Q: What is the target, and where does this nanobody meet it?

Target sequence: MRIIYSLHALERMRQRGIDKKLVTLCIQDSDKSEEIEGVYRCIKKIDNKVIITIYKQENDKFIVITAYLSSRLHKYLG

Starting nanobody: QVQLVETGGGLVQAGGSLRLSCAASGRTFRLMAMAWFRQAPGTEREFVALILWDGSTNYADSVKGRFVISRDNDKNMAYLQMNSLKSEDTAIYYCGASRLPSRKLIRSGEGVAYWGQGTQVTVSS

This is the structural model for those sequences.
Amino acid sequence: MRIIYSLHALERMRQRGIDKKLVTLCIQDSDKSEEIEGVYRCIKKIDNKVIITIYKQENDKFIVITAYLSSRLHKYLG
Amino acid sequence: QVQLVETGGGLVQAGGSLRLSCAASGRTFRLMAMAWFRQAPGTEREFVALILWDGSTNYADSVKGRFVISRDNDKNMAYLQMNSLKSEDTAIYYCGASRLPSRKLIRSGEGVAYWGQGTQVTVSS
Repeated sequence: MRIIYSLHALERMRQRGIDKKLVTLCIQDSDKSEEIEGVYRCIKKIDNKVIITIYKQENDKFIVITAYLSSRLHKYLG
Repeated sequence: QVQLVETGGGLVQAGGSLRLSCAASGRTFRLMAMAWFRQAPGTEREFVALILWDGSTNYADSVKGRFVISRDNDKNMAYLQMNSLKSEDTAIYYCGASRLPSRKLIRSGEGVAYWGQGTQVTVSS
């Protein structure tokens, strides 16, 4: 699996303390995933938070647009 | 749009082997995760095996060590090699495909976007 990070995504992840391992886990082991016109929002519960990763797929590459953490479990998991 | 067609089912004696094939139509096969599920009469469809496009695999506990999933991206094919077959393996086997890389969503079937029609496997004792 080839995961590519935009410069925007890398900056946001750095600001938020999110490492690439968490993003990989979110993509590969999502609890929920939604797709709109080739853009995916995947969500994974980790302890009392969720990691949210927004990515698009181009051929065999997963291009991460952004990632963030939230404690609002009901907003993202229902 | 992807169409999946399973072949290779049939009658086999316990302890025997069988190889299932899944032919996929469309140009996006190499972008999809492939999976096998099975359903015996009176039961829910259950996960058997998956293979992601990077070749990584995951198996149901009941088939680990006996079944091997594989893929051939050049031929748009996925395969399930079934060894050491037991009567409990009797079921209709379905090929599935997913655009999602999540093993959890694929295993539950929730992330499977396309299904084949199924092929019968019968294991006699």

A: The target is a DUF4258 domain-containing protein from a Thermoprotei archaeon, possibly just one domain of it. The site runs from its Ile27 to Ser33 and takes in Tyr40, Asn59 and Phe62. The nanobody's CDR3 loop covers most of this, while Leu31 in CDR1 rests on target Asn59 and Trp53 in CDR2 on target Phe62. Numbering is sequential along each chain, not by an antibody scheme. All structures and outcomes here are computed, not measured, with each edit judged by how a predictive model rates the interface.

Q: What does the first trial, serine 102 to glycine in CDR3, do?

A: It is predicted to bind worse and is dropped. Ser102 lies against target Asp29 and Ser30 and hydrogen-bonds to the Ser30 backbone. Glycine has no side chain and loosens a loop, which may be why the variant has no reliable placement.

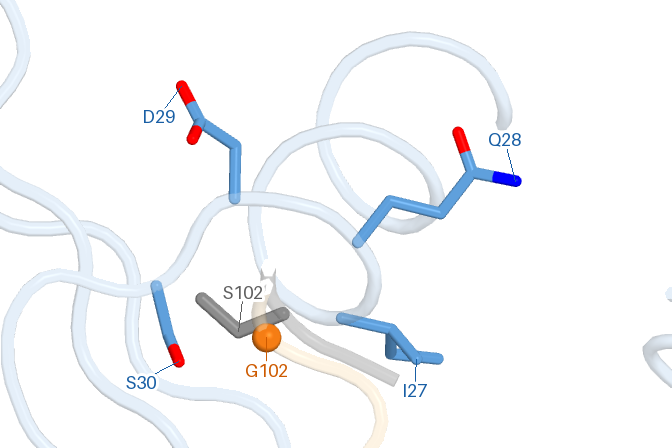
Serine 102 to glycine near target Asp29 and Ser30, with old side chains gray, new ones orange and target residues blue. Each close-up shows one of several predicted models, with close polar atoms joined by dashes; only those that persist from model to model count as bonds in the text.

Q: What about leucine 31 to isoleucine, leucine 100 to phenylalanine and valine 112 to isoleucine?

A: Computed binding is about level, so the start remains the best design so far. Ile31 still touches target Asn59. In CDR3, Phe100 keeps the leucine's contacts with target Ser33 and Tyr40 and adds Glu34, while neither residue at 112 steadily touches the target.

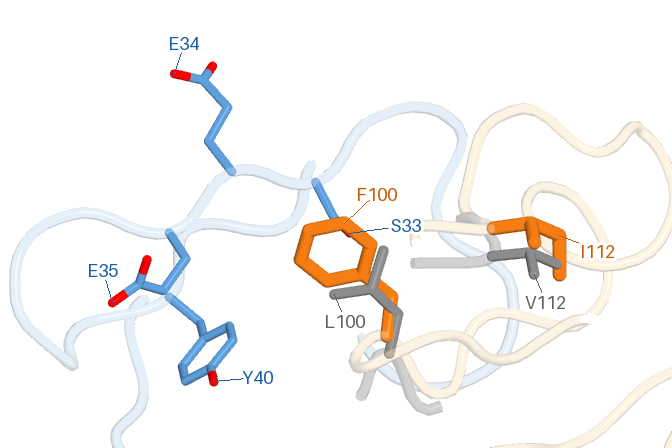
Leucine 100 to phenylalanine and valine 112 to isoleucine, with target Ser33, Glu34, Glu35 and Tyr40.

Q: And serine 102 to histidine, lysine 104 to glutamate and leucine 105 to phenylalanine, all in CDR3?

A: That combination ranks lower, with no dependable pose. Lys104 forms a salt bridge with target Asp31, which glutamate would probably repel. But Ser102 is also replaced, as is Leu105, which sits on target Ser30, Lys32 and Ser33, so the blame cannot be assigned.

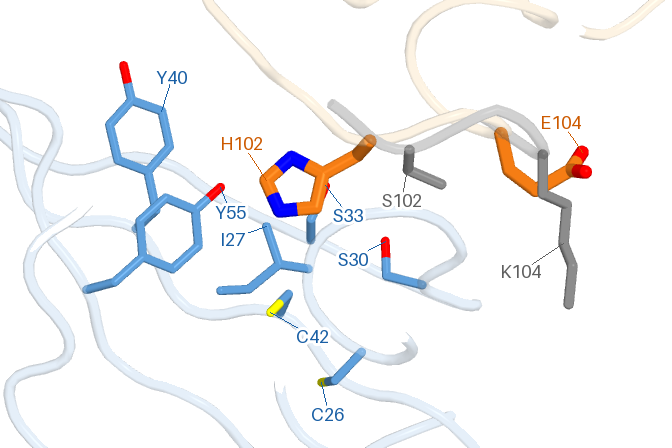
Serine 102 to histidine and lysine 104 to glutamate, with target residues including Ile27, Ser30 and Ser33.

Q: How do arginine 99 to tryptophan, arginine 103 to isoleucine and leucine 105 to histidine fare?

A: They are predicted to destabilize the complex. In the starting CDR3, Arg99 only grazes target Tyr40 and Gln57, and Arg103 makes a backbone-to-backbone hydrogen bond with target Gln28. Added bulk at 99 or polarity at 105 could interfere, but the new pose is too uncertain to tell.

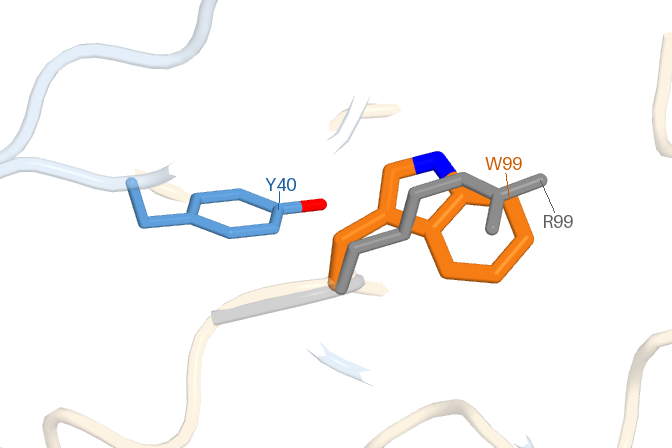
Arginine 99 to tryptophan beside target Tyr40, with the variant overlaid on the earlier pose.

Q: What happens with arginine 103 to threonine alone?

A: The ranking hardly moves, and the edit is not kept. The bond to target Gln28 survives, as suits a contact made through the backbone, and the binder's Lys104 gains a salt bridge with target Asp29. Arginine itself seems dispensable here.

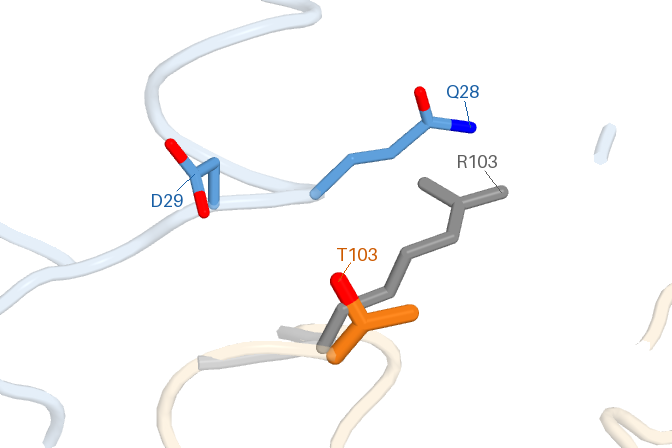
Arginine 103 to threonine beside target Gln28 and Asp29.

Q: And leucine 31 to isoleucine by itself?

A: Predicted binding is essentially unchanged. Isoleucine, equally large and hydrophobic, takes leucine's place on target Asn59. The binder's Lys104 again picks up target Asp29, without evident benefit.

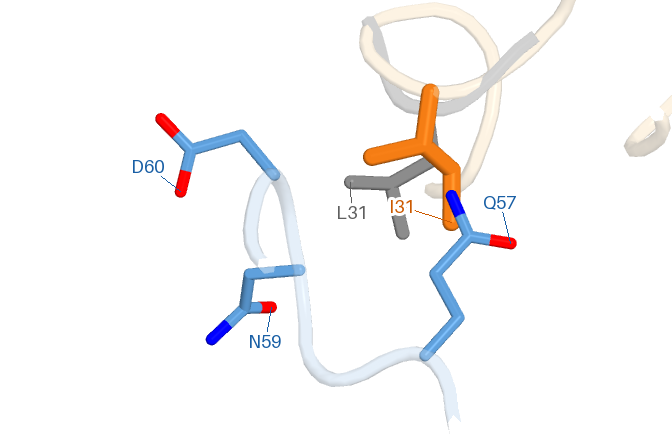
Leucine 31 to isoleucine near target Gln57, Asn59 and Asp60.

Q: What does leucine 100 to phenylalanine do on its own?

A: The modelled interface holds steady, leaving the start in place. The ring retains target Ser33 and Tyr40 and extends to Glu34. There appears to be room for an aromatic side chain, though the added contact alone earns nothing.

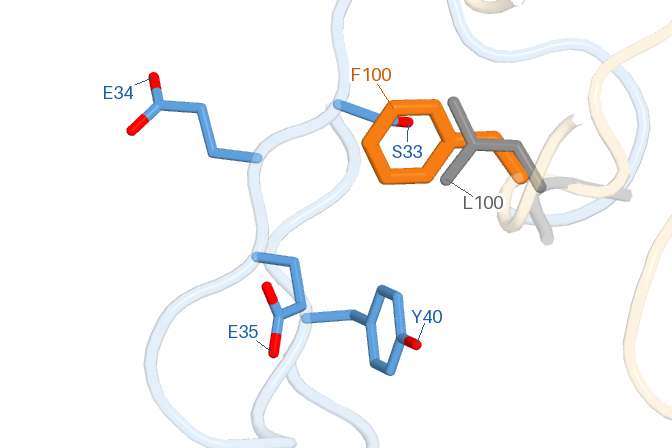
Leucine 100 to phenylalanine among target Ser33, Glu34, Glu35 and Tyr40.

Q: What about aspartate 54 to serine, proline 101 to leucine and arginine 103 to lysine?

A: Computed binding goes down, and the nanobody cannot be placed with confidence. Asp54 in CDR2 merely brushes target Met1, whereas Pro101 in CDR3 nestles against target Met1, Ile27 and Phe62. Since 103 tolerates threonine, losing proline's rigidity and fit is a plausible cause, though it is not isolated.

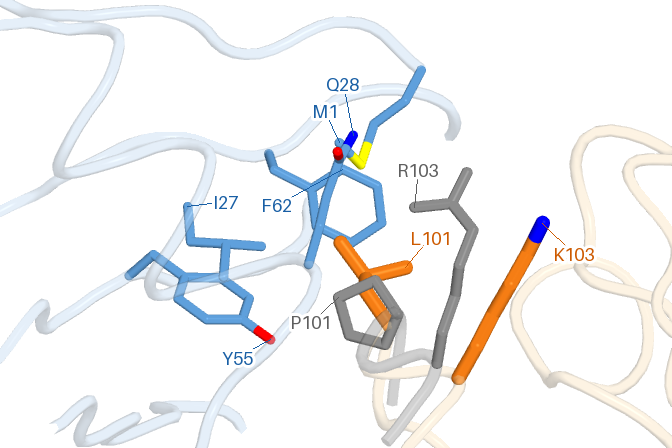
Proline 101 to leucine and arginine 103 to lysine, near target Met1, Ile27, Gln28 and Phe62.

Q: The next trial has leucine 31 to isoleucine, arginine 103 to serine and lysine 104 to arginine. What is the result?

A: The modelled interface deteriorates, leaving no trustworthy pose. Ile31 is neutral alone, which points toward the CDR3 edits. Arginine keeps the charge at 104, but its broader tip may fit poorly by target Asp31 and Lys44. Ser103 could also contribute.

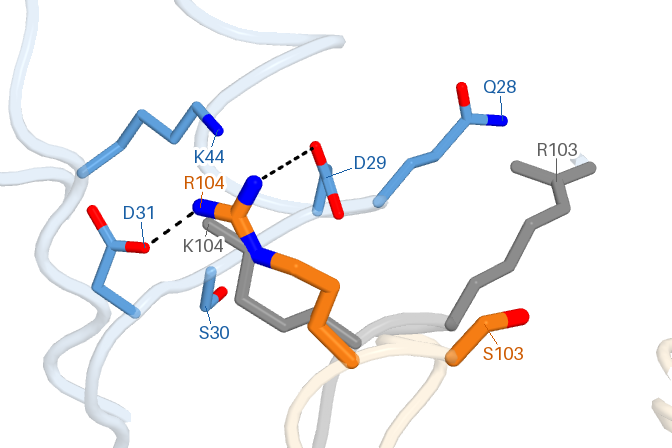
Lysine 104 to arginine and arginine 103 to serine, near target Gln28, Asp29, Asp31 and Lys44.

Q: And aspartate 54 to asparagine, arginine 99 to methionine and serine 102 to lysine?

A: This variant is predicted to bind worse, and its position is unresolved. Asp54 and Arg99 have only glancing contacts to lose, while Ser102 has its hydrogen bond to target Ser30. All the replacements at 102 remove the small hydroxyl side chain, a possible common cause.

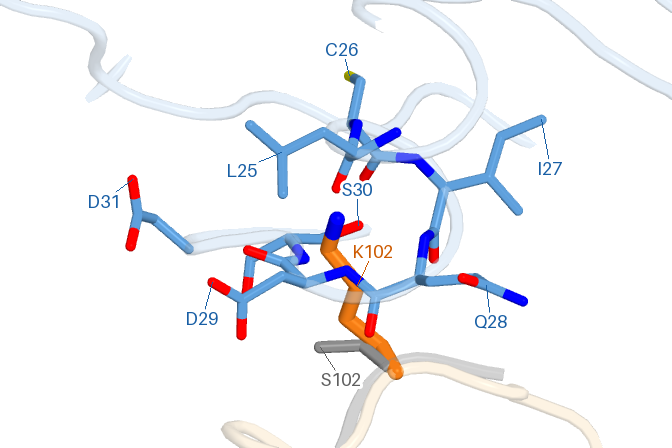
Serine 102 to lysine by target Asp29, Ser30 and Asp31, with the variant overlaid on the earlier pose.

Q: What comes of leucine 31 to isoleucine, alanine 33 to glycine and leucine 100 to phenylalanine?

A: Computed binding goes up, making this the best design so far. Ile31 moves from target Asn59 to Gln57, Asp60 and Phe62, and Phe100 spreads across target Ser33, Glu34, Glu35 and Tyr40. The binder's Arg30, Leu52 and Trp53 gain target Asp60, Gln28 and Ile3 respectively. Its Pro101 loses target Met1 and Ile27, and its Leu105 loses target Ser30.

The edits at 31 and 100 are neutral without the glycine. Gly33 in CDR1 makes no steady contact, so it may let the loops settle differently, but it is never tried alone.

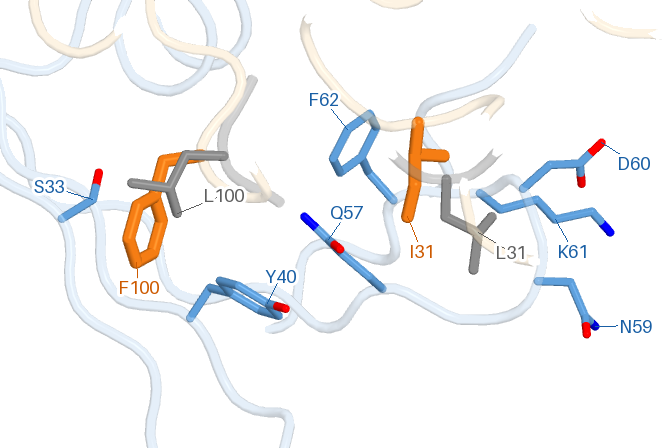
Leucine 31 to isoleucine and leucine 100 to phenylalanine, with target Ser33, Tyr40, Gln57, Asp60 and Phe62.

Q: From there, what about tryptophan 53 to histidine, phenylalanine 100 to lysine and lysine 104 to tyrosine?

A: The design ranks far lower, with no credible pose, and is discarded. Histidine shrinks the ring covering target Ile3, Gln28 and Phe62, lysine removes the ring beside target Tyr40, and tyrosine cannot form the salt bridge with target Asp31. Any of these could matter.

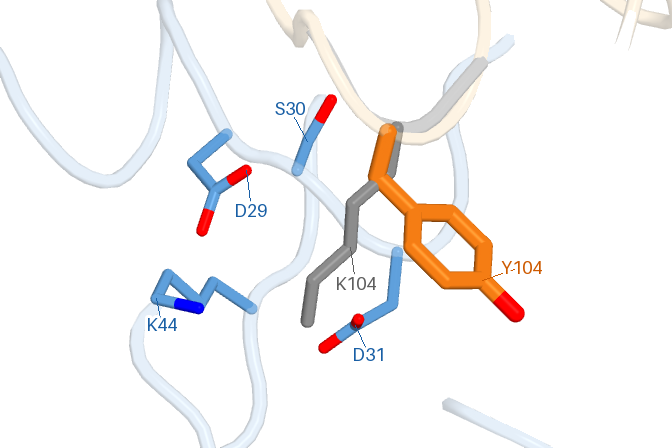
Lysine 104 to tyrosine near target Asp29, Asp31 and Lys44, with the variant overlaid on the earlier pose.

Q: And isoleucine 31 to valine?

A: It is predicted to bind better and is carried forward. Valine keeps target Asp60 and Phe62 and trades Gln57 for Lys61. The shorter branched side chain may sit more comfortably in this version of CDR1.

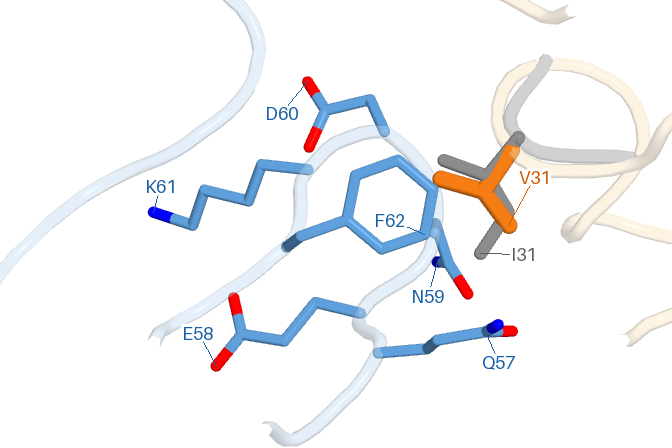
Isoleucine 31 to valine beside target Gln57, Asp60, Lys61 and Phe62.

Q: What does arginine 30 to tyrosine do in CDR1?

A: Computed binding goes down, so arginine stays. Tyrosine still touches target Asp60 and removes a positive charge near target Arg2, but a salt bridge between the binder's Arg103 and target Asp29 disappears. Arg30's attraction to Asp60 may outweigh its repulsion from Arg2.

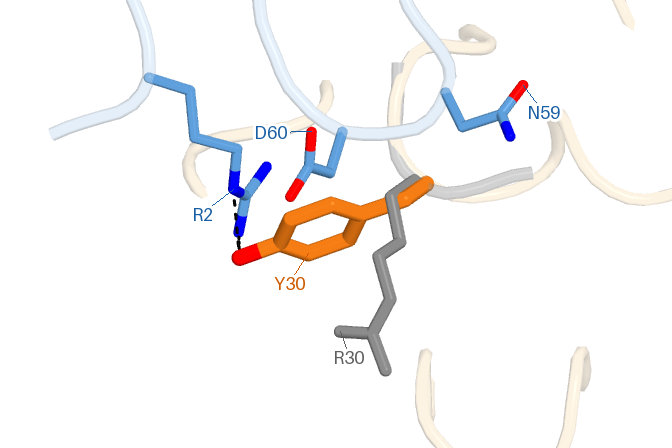
Arginine 30 to tyrosine near target Arg2, Asn59 and Asp60.

Q: How about valine 31 to isoleucine, methionine 32 to glutamine and methionine 34 to isoleucine, all in CDR1?

A: The modelled interface improves greatly, and this becomes the best design so far. Ile31 touches target Gln57 as well as Asp60, Lys61 and Phe62. The binder's Arg30 gains target Arg2, and its Ser102 gains target Asp29. Its Arg99 loses a backbone hydrogen bond to target Gln57, and Ser102 loses a hydrogen bond to target Ser30 while still bonding to that residue's backbone.

Positions 32 and 34 have no steady contact before or after. Since valine outranks isoleucine in the earlier setting, they may help by reshaping the loop, though no edit is isolated.

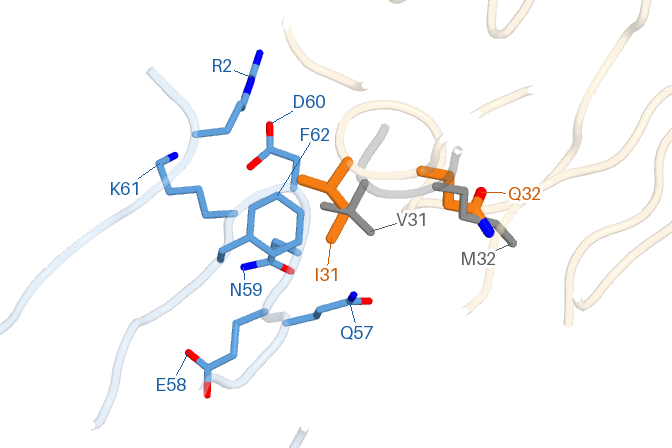
Valine 31 to isoleucine and methionine 32 to glutamine, with target Arg2, Gln57, Asp60, Lys61 and Phe62.

Q: What happens with lysine 104 to glycine?

A: It is predicted to destabilize the complex and is not adopted. Lys104 now forms salt bridges with target Asp29 and Asp31. Glycine makes no lasting contact, and the binder's Arg103 stops packing against target Gln28. The acidic pair seems to reward lysine despite target Lys44 nearby.

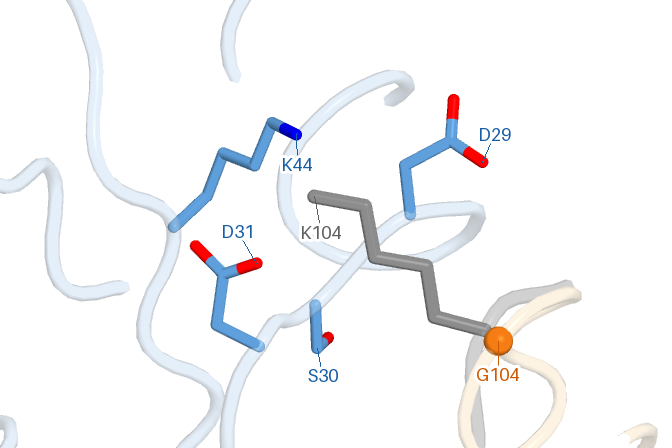
Lysine 104 to glycine near target Asp29, Ser30, Asp31 and Lys44.

Q: And arginine 99 to leucine, phenylalanine 100 to leucine and lysine 104 to arginine?

A: Computed binding drops sharply, and no reliable pose remains. Leu99 cannot keep the salt bridge Arg99 now makes with target Glu35. Leu100 offers less surface to target Ser33, Glu34 and Tyr40, and Arg104 may suit the aspartates less well than lysine. Their separate effects are unknown.

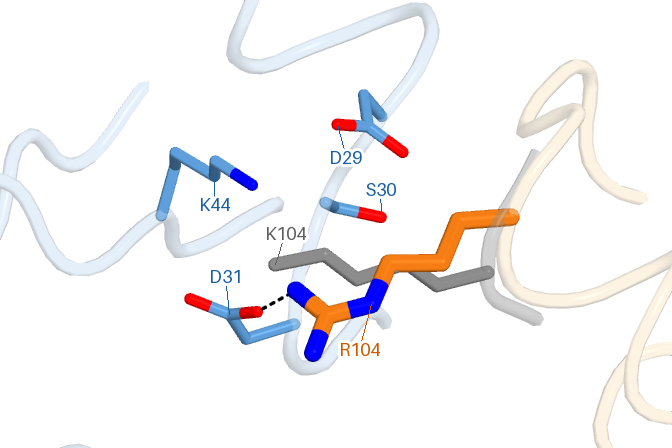
Lysine 104 to arginine with target Asp29, Ser30, Asp31 and Lys44.

Q: What about arginine 30 to asparagine, phenylalanine 100 to leucine and lysine 104 to arginine?

A: This too is predicted to bind far worse, with its placement uncertain. Asparagine takes away the long, charged side chain lying on target Arg2 and Asp60. Arg99 is intact this time, so suspicion falls on the shared edits at 100 and 104, without clearing Asn30.

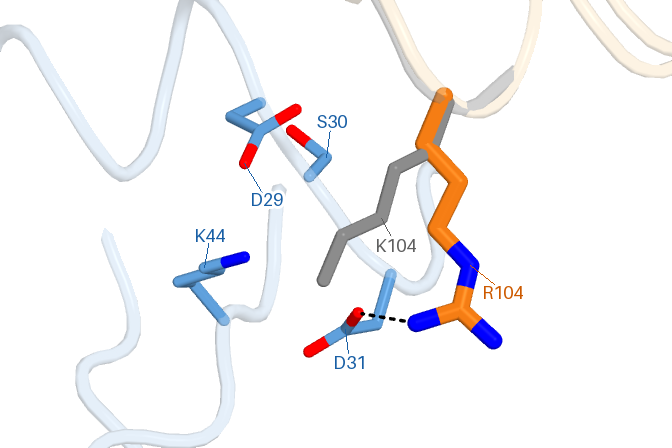
Lysine 104 to arginine in this variant, beside target Asp29, Asp31 and Lys44.

Q: Which design is best overall?

A: The one from trial 15, which ranks far higher than the start and has a confidently predicted interface. It differs by Ile31, Gln32, Gly33, Ile34 and Phe100.

Final sequence: QVQLVETGGGLVQAGGSLRLSCAASGRTFRIQGIAWFRQAPGTEREFVALILWDGSTNYADSVKGRFVISRDNDKNMAYLQMNSLKSEDTAIYYCGASRFPSRKLIRSGEGVAYWGQGTQVTVSS

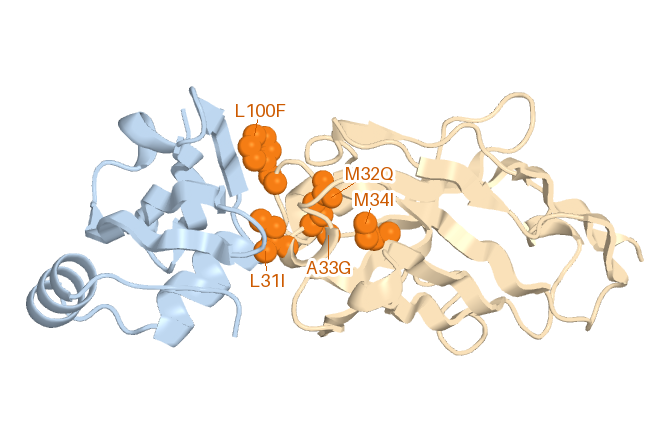
The whole final complex, with the target pale blue, the binder pale orange and side chains that differ from the start as orange spheres.

Q: What does this target want from a binder?

A: The predictions favor a CDR3 that follows the target's Gln28 to Ser33 stretch, with a small hydrogen-bonding serine at 102 and a lysine at 104 for target Asp29 and Asp31. Position 103 bonds through its backbone and tolerates threonine in the starting design. Less directly supported are Arg99 for target Glu35, Phe100 against target Tyr40 and Leu105 on target Lys32 and Ser33.

Around target Phe62, they favor a branched hydrophobic residue at 31 alongside Trp53 and Pro101, with Arg30 by target Asp60. Glutamine, glycine and isoleucine at 32 to 34 accompany the largest overall predicted gain, probably through loop shape.

They argue against replacing Ser102, putting tyrosine at 30, or changing Lys104. Even arginine at 104 appears only in lower-ranked designs, though always with other edits.